# Reading a Helical Face of Alba: A Nanobody Worked Through Substitution by Substitution

A leucine sits exposed on a helix of the target, with its oily side chain facing the binder. Around it lie a methionine, a valine, a proline and a tyrosine, and at the edges are charged residues: two neighbouring glutamates, an arginine and some lysines. A binder here has to cover the greasy middle and answer the charges around it.

The target is the DNA/RNA-binding protein Alba from unclassified Methanomassiliicoccales, and the chain shown may be one domain of it. The binder is a nanobody, a single antibody domain that binds mainly through three loops, CDR1 to CDR3. Residues are numbered sequentially along each chain, not by an antibody scheme.

Target sequence: MFEGNVMFVGKKPIMSYVLTAVPKLEELGGLTVRARGMSISKAVDIALILQDRYVKECHIDAIDIRTEVLDGENGEKVKVSSIEIRLSSPVTTAK

Starting nanobody: EVQLVESGGGVVQPGGSLRLSCVASRIIKYIELGAWYRQTPGNQRDWLATITRAGDTGYADSVKGRFTVSRDNAKNTVYLQMNSLRPEDTALYYCRDYMTGYWGQGTLVTVSS

All structures and binding effects here are computed, the effects from a model's own rating of each interface; nothing is measured.

The central leucine is target Leu19. Each mutant is compared with the baseline, the best design so far, which at first is the starting nanobody.

## 1. Glutamate 32 and threonine 50

What do glutamate 32 to tyrosine, in CDR1, and threonine 50 to aspartate, in CDR2, do together? In the baseline, Glu32 forms a salt bridge with target Arg53, and Thr50 rests against target Leu19.

The modelled interaction gets much weaker, and the baseline stands. The model finds no placement it trusts, so there are no new contacts to read. Tyrosine cannot supply the negative charge that Arg53 was paired with, which may contribute.

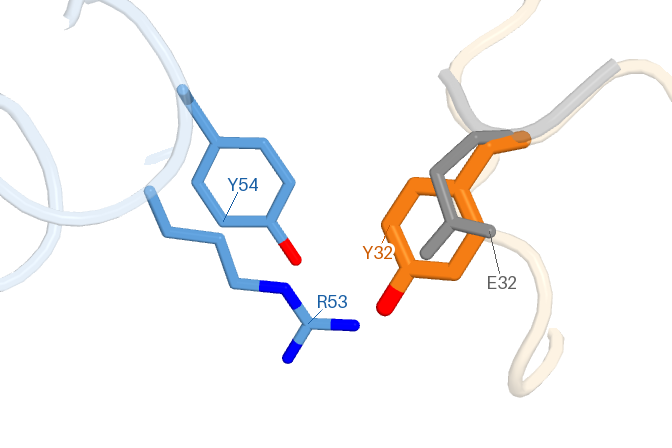
Glutamate 32 to tyrosine, laid onto the earlier design's pose, with target Arg53 and Tyr54; the old side chain is gray, the new one orange and the target's residues blue. The close-ups each come from a single predicted structure, whose polar contacts are dashed; the text goes by what most predictions agree on, which may be fewer bonds.

## 2. Leucine 33 and aspartate 56

Can leucine 33 to valine, in CDR1, be combined with aspartate 56 to phenylalanine, in CDR2? Leu33 packs against target Val22 and Tyr54, while Asp56 lies against target Met15.

A large predicted loss follows, and the baseline is unchanged. Again the pose is too uncertain to interpret. Valine is smaller than leucine and may fill the greasy patch less well, but the pair cannot be separated.

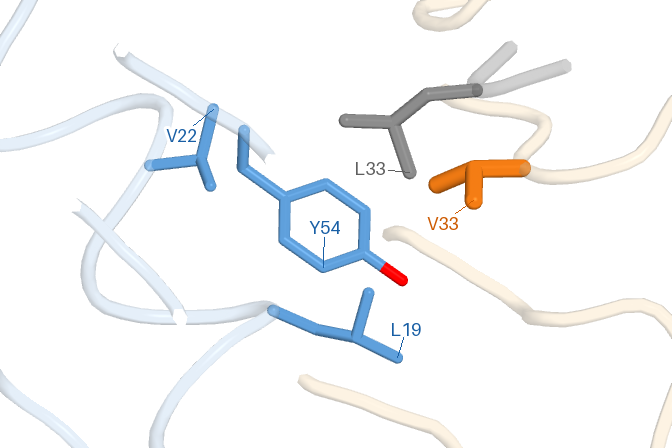
Leucine 33 to valine, with target Leu19, Val22 and Tyr54.

## 3. Aspartate 56 and arginine 96

How does the complex respond to aspartate 56 to tyrosine together with arginine 96 to asparagine, in CDR3? Asp56 touches target Met15; Arg96 makes a salt bridge with target Glu26.

Predicted affinity decreases sharply, so neither substitution is kept. No reliable contacts emerge. Asparagine carries no charge, so it cannot replace the salt bridge to Glu26, a plausible part of the loss.

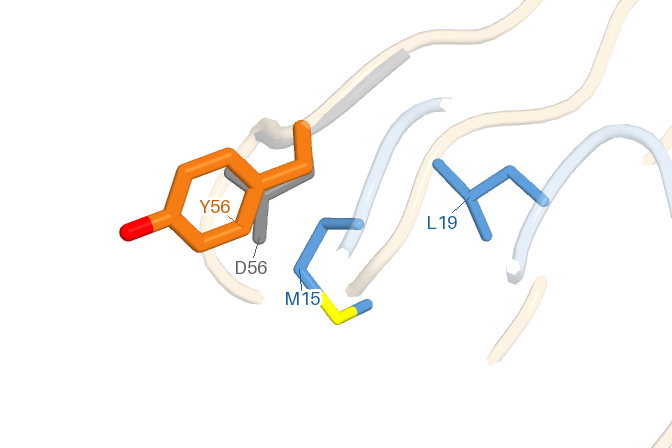
Aspartate 56 to tyrosine, laid onto the earlier design's pose, with target Met15 and Leu19.

## 4. Threonine 52 and glycine 58

Would more grease in CDR2 help? This mutant carries threonine 52 to leucine and glycine 58 to serine. Thr52 packs on target Leu19, and Gly58 only grazes the same residue.

The pair is predicted to destabilize the complex strongly, and the baseline holds. The modelled placement is not dependable, so the contacts do not explain the result. Leucine's extra bulk may fit poorly here.

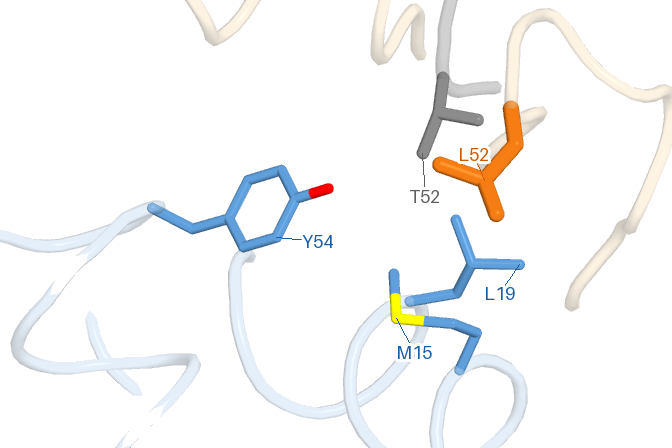
Threonine 52 to leucine, with target Met15, Leu19 and Tyr54.

## 5. Glutamate 32 and threonine 50 again

What if both positions receive the largest aromatic side chain, through glutamate 32 to tryptophan and threonine 50 to tryptophan? The residues replaced are the partner of target Arg53 and a neighbour of target Leu19.

The result is a large predicted loss, with nothing carried forward. The model cannot place this mutant with confidence either. Tryptophan 32, like tyrosine there, lacks the charge to pair with Arg53; the share due to position 50 is unknown.

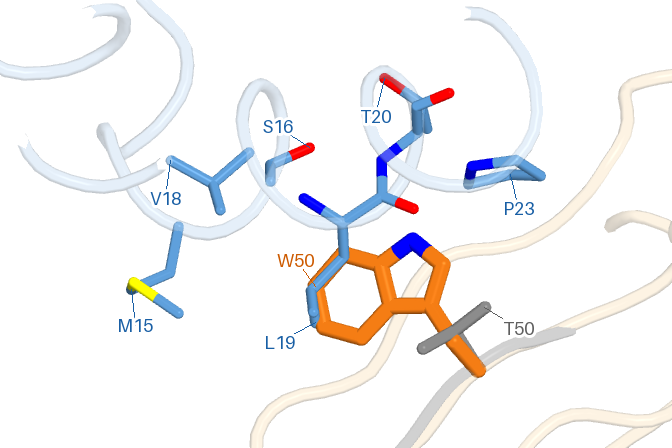
Threonine 50 to tryptophan, laid onto the earlier design's pose, with target Met15, Ser16, Val18, Leu19, Thr20 and Pro23.

## 6. Glycine 58 and arginine 96

Does an aromatic ring at position 58 pay off? The substitutions are glycine 58 to phenylalanine and arginine 96 to histidine. Gly58 has only a faint contact with target Leu19, whereas Arg96 is bridged to target Glu26.

The modelled interaction becomes far weaker, leaving the baseline as it was. No pose is firm enough to describe. Histidine is often neutral, so it may be a less dependable partner for Glu26 than arginine.

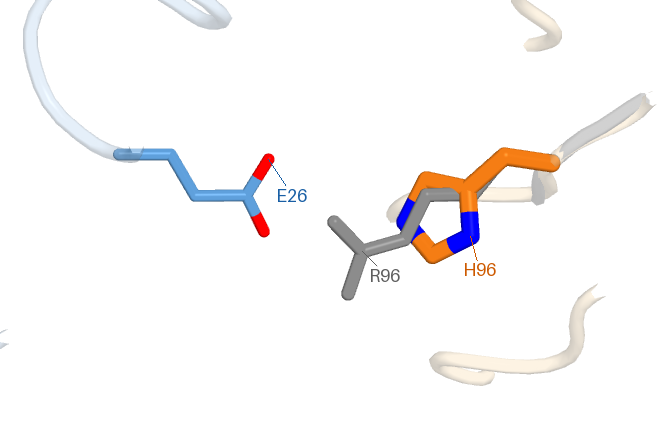
Arginine 96 to histidine, laid onto the earlier design's pose, with target Glu26.

## 7. Glutamate 32 and leucine 33

Can the acid be shortened and its neighbour charged? Here glutamate 32 to aspartate joins leucine 33 to arginine. Glu32 pairs with target Arg53, and Leu33 packs on target Val22 and Tyr54.

Predicted affinity drops steeply, and both substitutions are dropped. The binding pose is unresolved. Aspartate keeps the negative charge, so the likelier problem is a charged arginine beside the nonpolar Val22, though this pair alone cannot prove it.

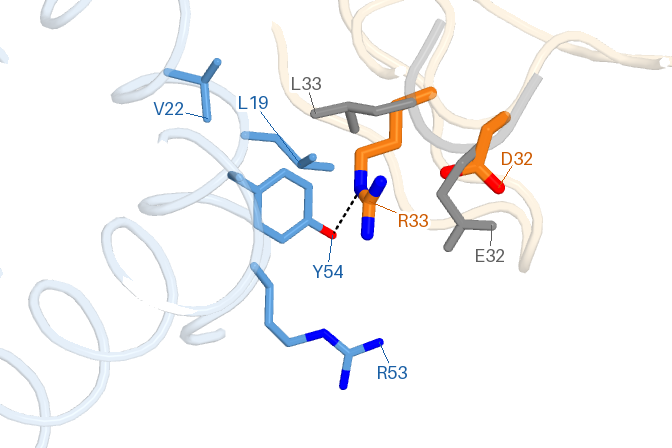
Leucine 33 to arginine and glutamate 32 to aspartate, with target Leu19, Val22, Arg53 and Tyr54.

## 8. Leucine 33 and arginine 96

How much do these two contacts matter when both change? The mutant has leucine 33 to valine and arginine 96 to serine. Leu33 covers target Val22 and Tyr54; Arg96 holds target Glu26 by a salt bridge.

It is predicted to destabilize the complex by a wide margin, so the baseline remains. The model offers no trustworthy new contacts. Serine is uncharged and valine smaller, so a charge pair and some greasy cover may both be reduced.

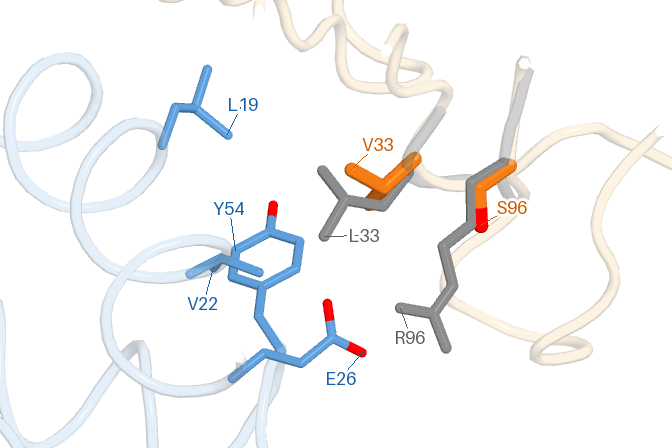
Leucine 33 to valine and arginine 96 to serine, laid onto the earlier design's pose, with target Leu19, Val22, Glu26 and Tyr54.

## 9. Threonine 52 alone

What does threonine 52 to asparagine do by itself? Thr52 packs on target Leu19 from CDR2.

There is a large predicted gain, and this mutant becomes the baseline. Asn52 still packs on Leu19. Nearby, the Thr50 side chain now hydrogen-bonds to the backbone of Leu19, and Tyr98 packs on target Pro23, while the Glu32 salt bridge to Arg53 is absent. A compact polar side chain seems to suit this spot, perhaps by letting its neighbours settle.

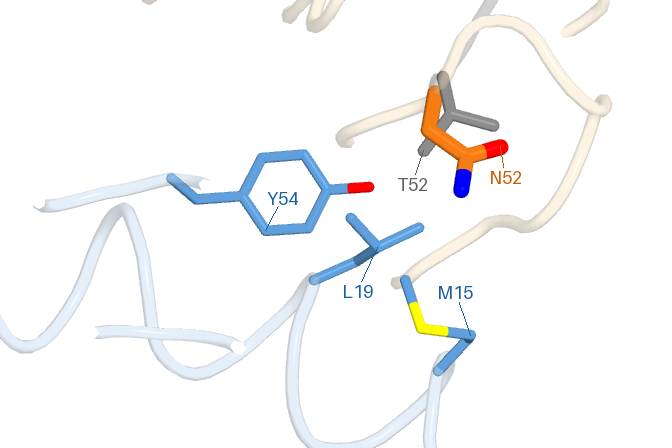
Threonine 52 to asparagine, with target Met15, Leu19 and Tyr54.

## 10. Glycine 58 alone

Is there room for a ring at position 58? The single substitution is glycine 58 to histidine. Gly58 lies close to target Ser16, Leu19 and Thr20 but contacts them only lightly.

The modelled interaction weakens greatly, and the asparagine 52 baseline stays. Confidence in the pose disappears. With just one change made, histidine's size is a reasonable suspect.

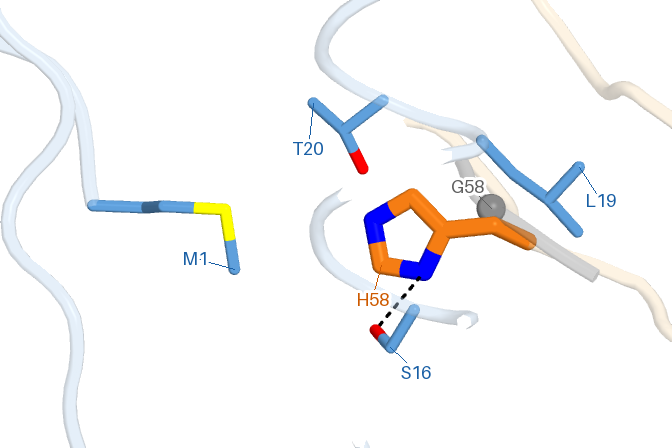
Glycine 58 to histidine, with target Met1, Ser16, Leu19 and Thr20.

## 11. Glycine 34 and glycine 58

Might the smallest possible additions behave differently? This mutant has glycine 34 to alanine, in CDR1, and glycine 58 to alanine. Gly34 has no steady contact with the target; Gly58 lightly touches target Ser16, Leu19 and Thr20.

Predicted affinity increases clearly, and both alanines join the baseline. Ala58 now packs on Leu19, although Asn52 loses its packing there. A single methyl group may add greasy contact without crowding; Ala34 still touches nothing steadily, and its share is unknown.

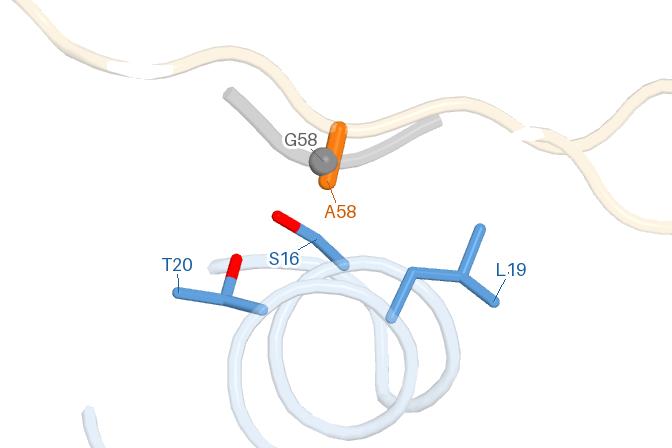
Glycine 58 to alanine, with target Ser16, Leu19 and Thr20.

## 12. Threonine 57

Does a long, positive side chain find a partner from position 57 in CDR2? The substitution is threonine 57 to arginine, replacing a residue that barely reaches target Leu19.

The prediction is essentially level, so the baseline is kept. Arg57 has the same marginal contact with Leu19 and gains no charge partner, which fits the flat result.

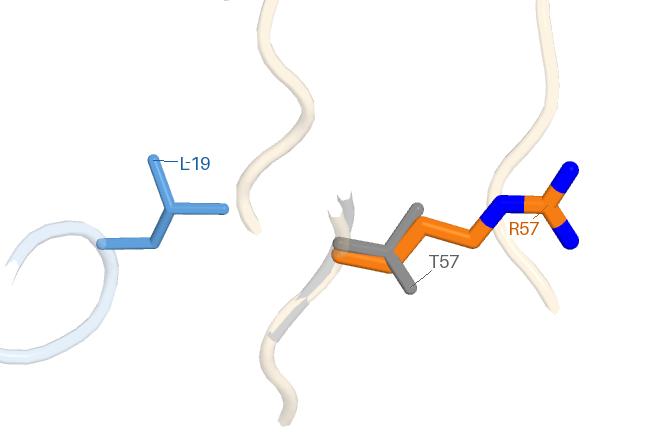
Threonine 57 to arginine, with target Leu19.

## 13. Tyrosine 98 and glycine 101

What can CDR3 still offer? Tyrosine 98 to methionine comes with glycine 101 to lysine. Tyr98 packs on target Val22, Pro23 and Glu26, while Gly101 hardly meets target Ala94 and Lys95.

The pair is predicted to stabilize the complex, a plain gain, and both substitutions enter the baseline. Met98 keeps only Pro23, but Lys101 forms a salt bridge with target Glu57. Asn52 packs on Leu19 again, and Ala58 adds Thr20. The new charge pair is a likely contributor, though neither change is tested alone.

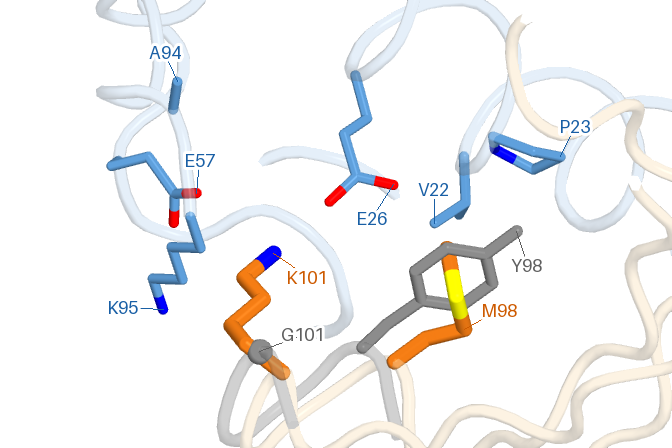
Tyrosine 98 to methionine and glycine 101 to lysine, with target Val22, Pro23, Glu26, Glu57, Ala94 and Lys95.

## 14. Leucine 33 and aspartate 56 revisited

Could a tyrosine do leucine's job? Leucine 33 to tyrosine is paired with aspartate 56 to threonine. Leu33 packs on target Val22 and Tyr54, Asp56 on target Met15.

A large predicted loss results, and the baseline survives. Yet Tyr33 covers Leu19, Val22 and Tyr54 and hydrogen-bonds to the Leu19 backbone, and Thr56 touches Met15 and Leu19. What disappears are Thr50's hydrogen bond to that backbone and Asn52's to target Tyr54. The bulkier ring may disturb these neighbours.

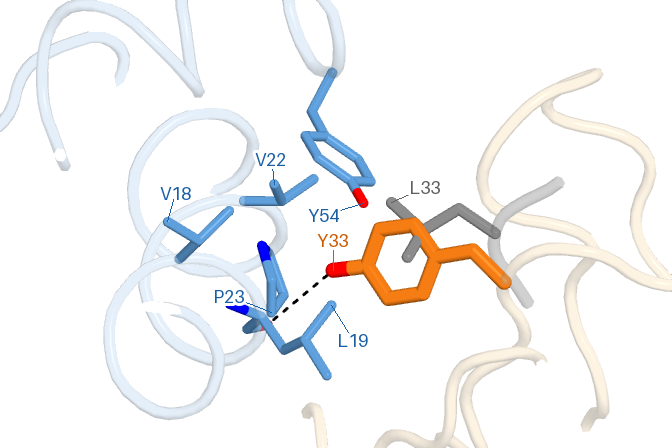
Leucine 33 to tyrosine, with target Val18, Leu19, Val22, Pro23 and Tyr54.

## 15. Threonine 57 and alanine 58

If alanine is good at 58, is leucine better? The mutant combines threonine 57 to histidine with alanine 58 to leucine. Thr57 only brushes target Ser16 and Leu19; Ala58 packs on target Leu19 and Thr20.

The modelled interaction gets much weaker, and neither change is retained. Leu58 keeps the same two contacts, but Trp47 loses Thr20, Asn52 loses its packing on Leu19, and Thr50 loses its backbone hydrogen bond. Extra bulk at 58 may push neighbours aside.

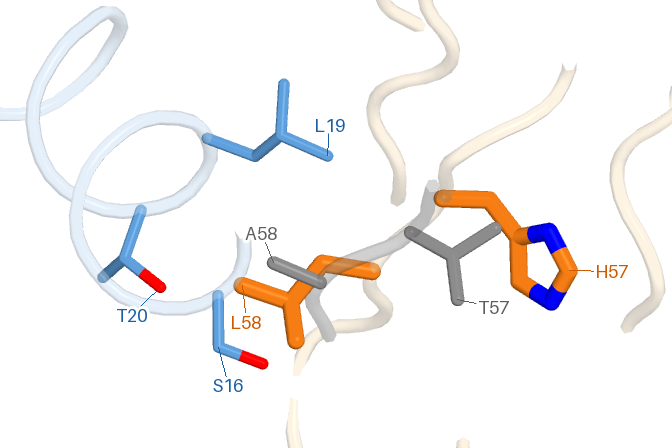
Alanine 58 to leucine and threonine 57 to histidine, with target Ser16, Leu19 and Thr20.

## 16. Leucine 33 and arginine 96 revisited

Does a purely greasy ring succeed at 33? Leucine 33 to phenylalanine is made with arginine 96 to lysine. Leu33 packs on target Val22 and Tyr54, and Arg96 bridges to target Glu26.

Predicted affinity falls heavily; the baseline does not move. Phe33 adds Leu19 to its contacts and Lys96 preserves the salt bridge, but Met99 in CDR3 no longer packs on Tyr54. The larger ring may cost more than it brings.

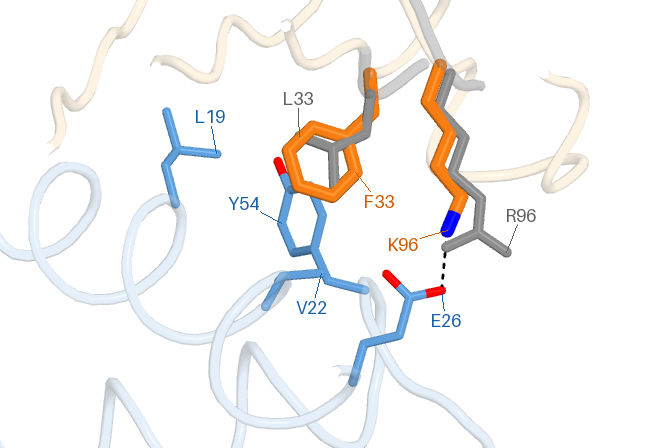
Leucine 33 to phenylalanine and arginine 96 to lysine, with target Leu19, Val22, Glu26 and Tyr54.

## 17. Arginine 96 alone

And arginine 96 to lysine without the other change? Arg96 is the salt-bridge partner of target Glu26.

The prediction barely shifts, and arginine stays in the baseline. Lys96 keeps the bridge, though Asn52's packing on Leu19 and Ala58's on Thr20 are lost. Retained positive charge probably explains the tie, which also points to phenylalanine 33 as the main burden in the previous pair.

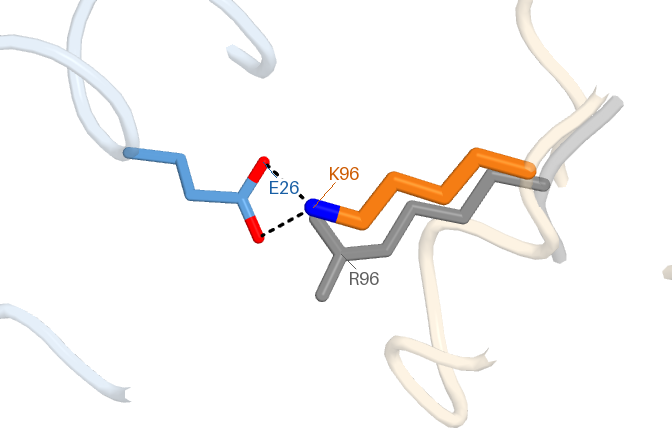
Arginine 96 to lysine, with target Glu26.

## 18. Leucine 33 and the charge at 96

What if the charge at 96 is reversed? Arginine 96 to glutamate accompanies leucine 33 to methionine. The baseline has Arg96 bridged to target Glu26 and Leu33 against target Val22 and Tyr54.

The mutant is predicted to destabilize the complex severely, and it is set aside. Met33 reaches Leu19, Val22 and Tyr54, and Trp103 gains packing on target Lys95, but Asn52 loses its hydrogen bond to Tyr54. Glu96 now sits near Glu26, where like charges should repel.

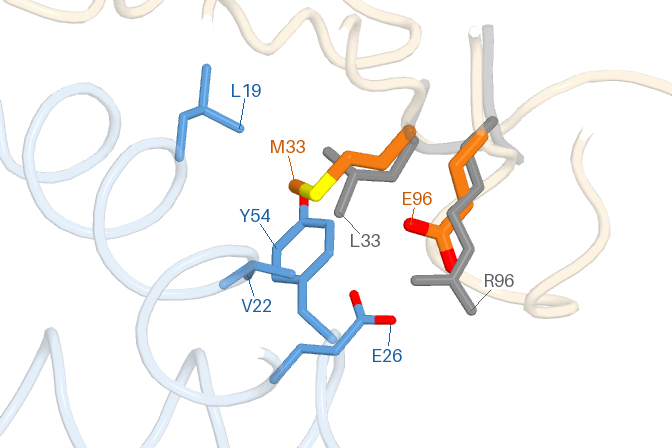
Leucine 33 to methionine and arginine 96 to glutamate, with target Leu19, Val22, Glu26 and Tyr54.

## 19. Glutamate 32 alone

Does the acid's length matter? The substitution is glutamate 32 to aspartate. In the current baseline, Glu32 again pairs with target Arg53.

No real change is predicted, and glutamate is kept. Asp32 makes the same salt bridge, so the charge appears to matter more than the length.

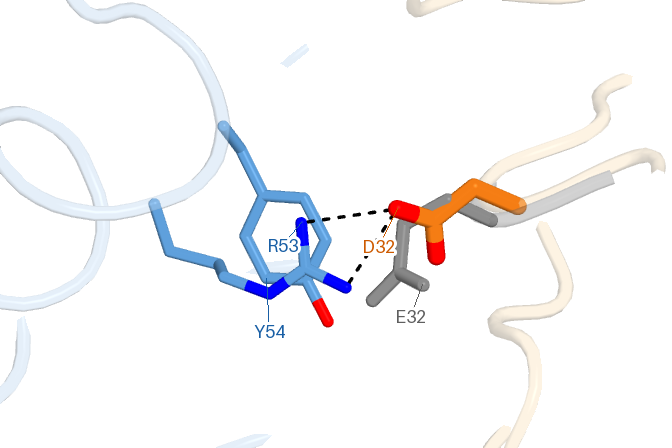
Glutamate 32 to aspartate, with target Arg53 and Tyr54.

## The design that results

The best design is the baseline from the methionine 98 and lysine 101 mutant. It carries five substitutions: alanine 34, asparagine 52, alanine 58, methionine 98 and lysine 101. Its predicted gain over the start is large, and its modelled interface is confident.

Final nanobody: EVQLVESGGGVVQPGGSLRLSCVASRIIKYIELAAWYRQTPGNQRDWLATINRAGDTAYADSVKGRFTVSRDNAKNTVYLQMNSLRPEDTALYYCRDMMTKYWGQGTLVTVSS

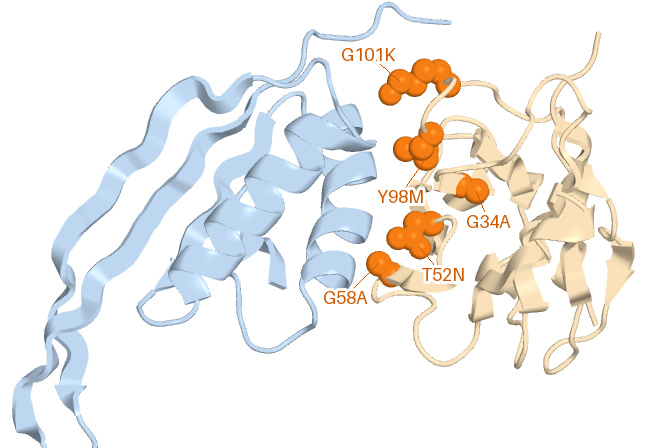
The whole final complex, target pale blue and binder pale orange, with the side chains that differ from the start as orange spheres.

## What this target wants from a binder

The predictions favor a snug, mostly small CDR2 over target Leu19. Asparagine at 52 has the clearest support, since it was tested alone. At 58, alanine is favored, while histidine alone, and phenylalanine or leucine in pairs, go with large losses. Threonine 50 contributes packing and a hydrogen bond to the Leu19 backbone; aspartate and tryptophan there appear only in losing pairs.

Leucine 33 is best left to cover Val22 and Tyr54. Valine, arginine, tyrosine, phenylalanine and methionine all accompany large losses, always beside a second change, with the case against phenylalanine the strongest. Aspartate 56, against Met15, is likewise unimproved by anything tried, but never tested alone.

At the rim, the predictions favor matched charges: an acid at 32 for Arg53, a base at 96 for Glu26, and probably lysine at 101 for Glu57. Methionine 98 comes with that lysine, so its own value is unsettled. Position 57 gains nothing from arginine. The things to avoid are bulk at 58, and neutral or negative side chains facing Glu26, though the latter were tried only in pairs.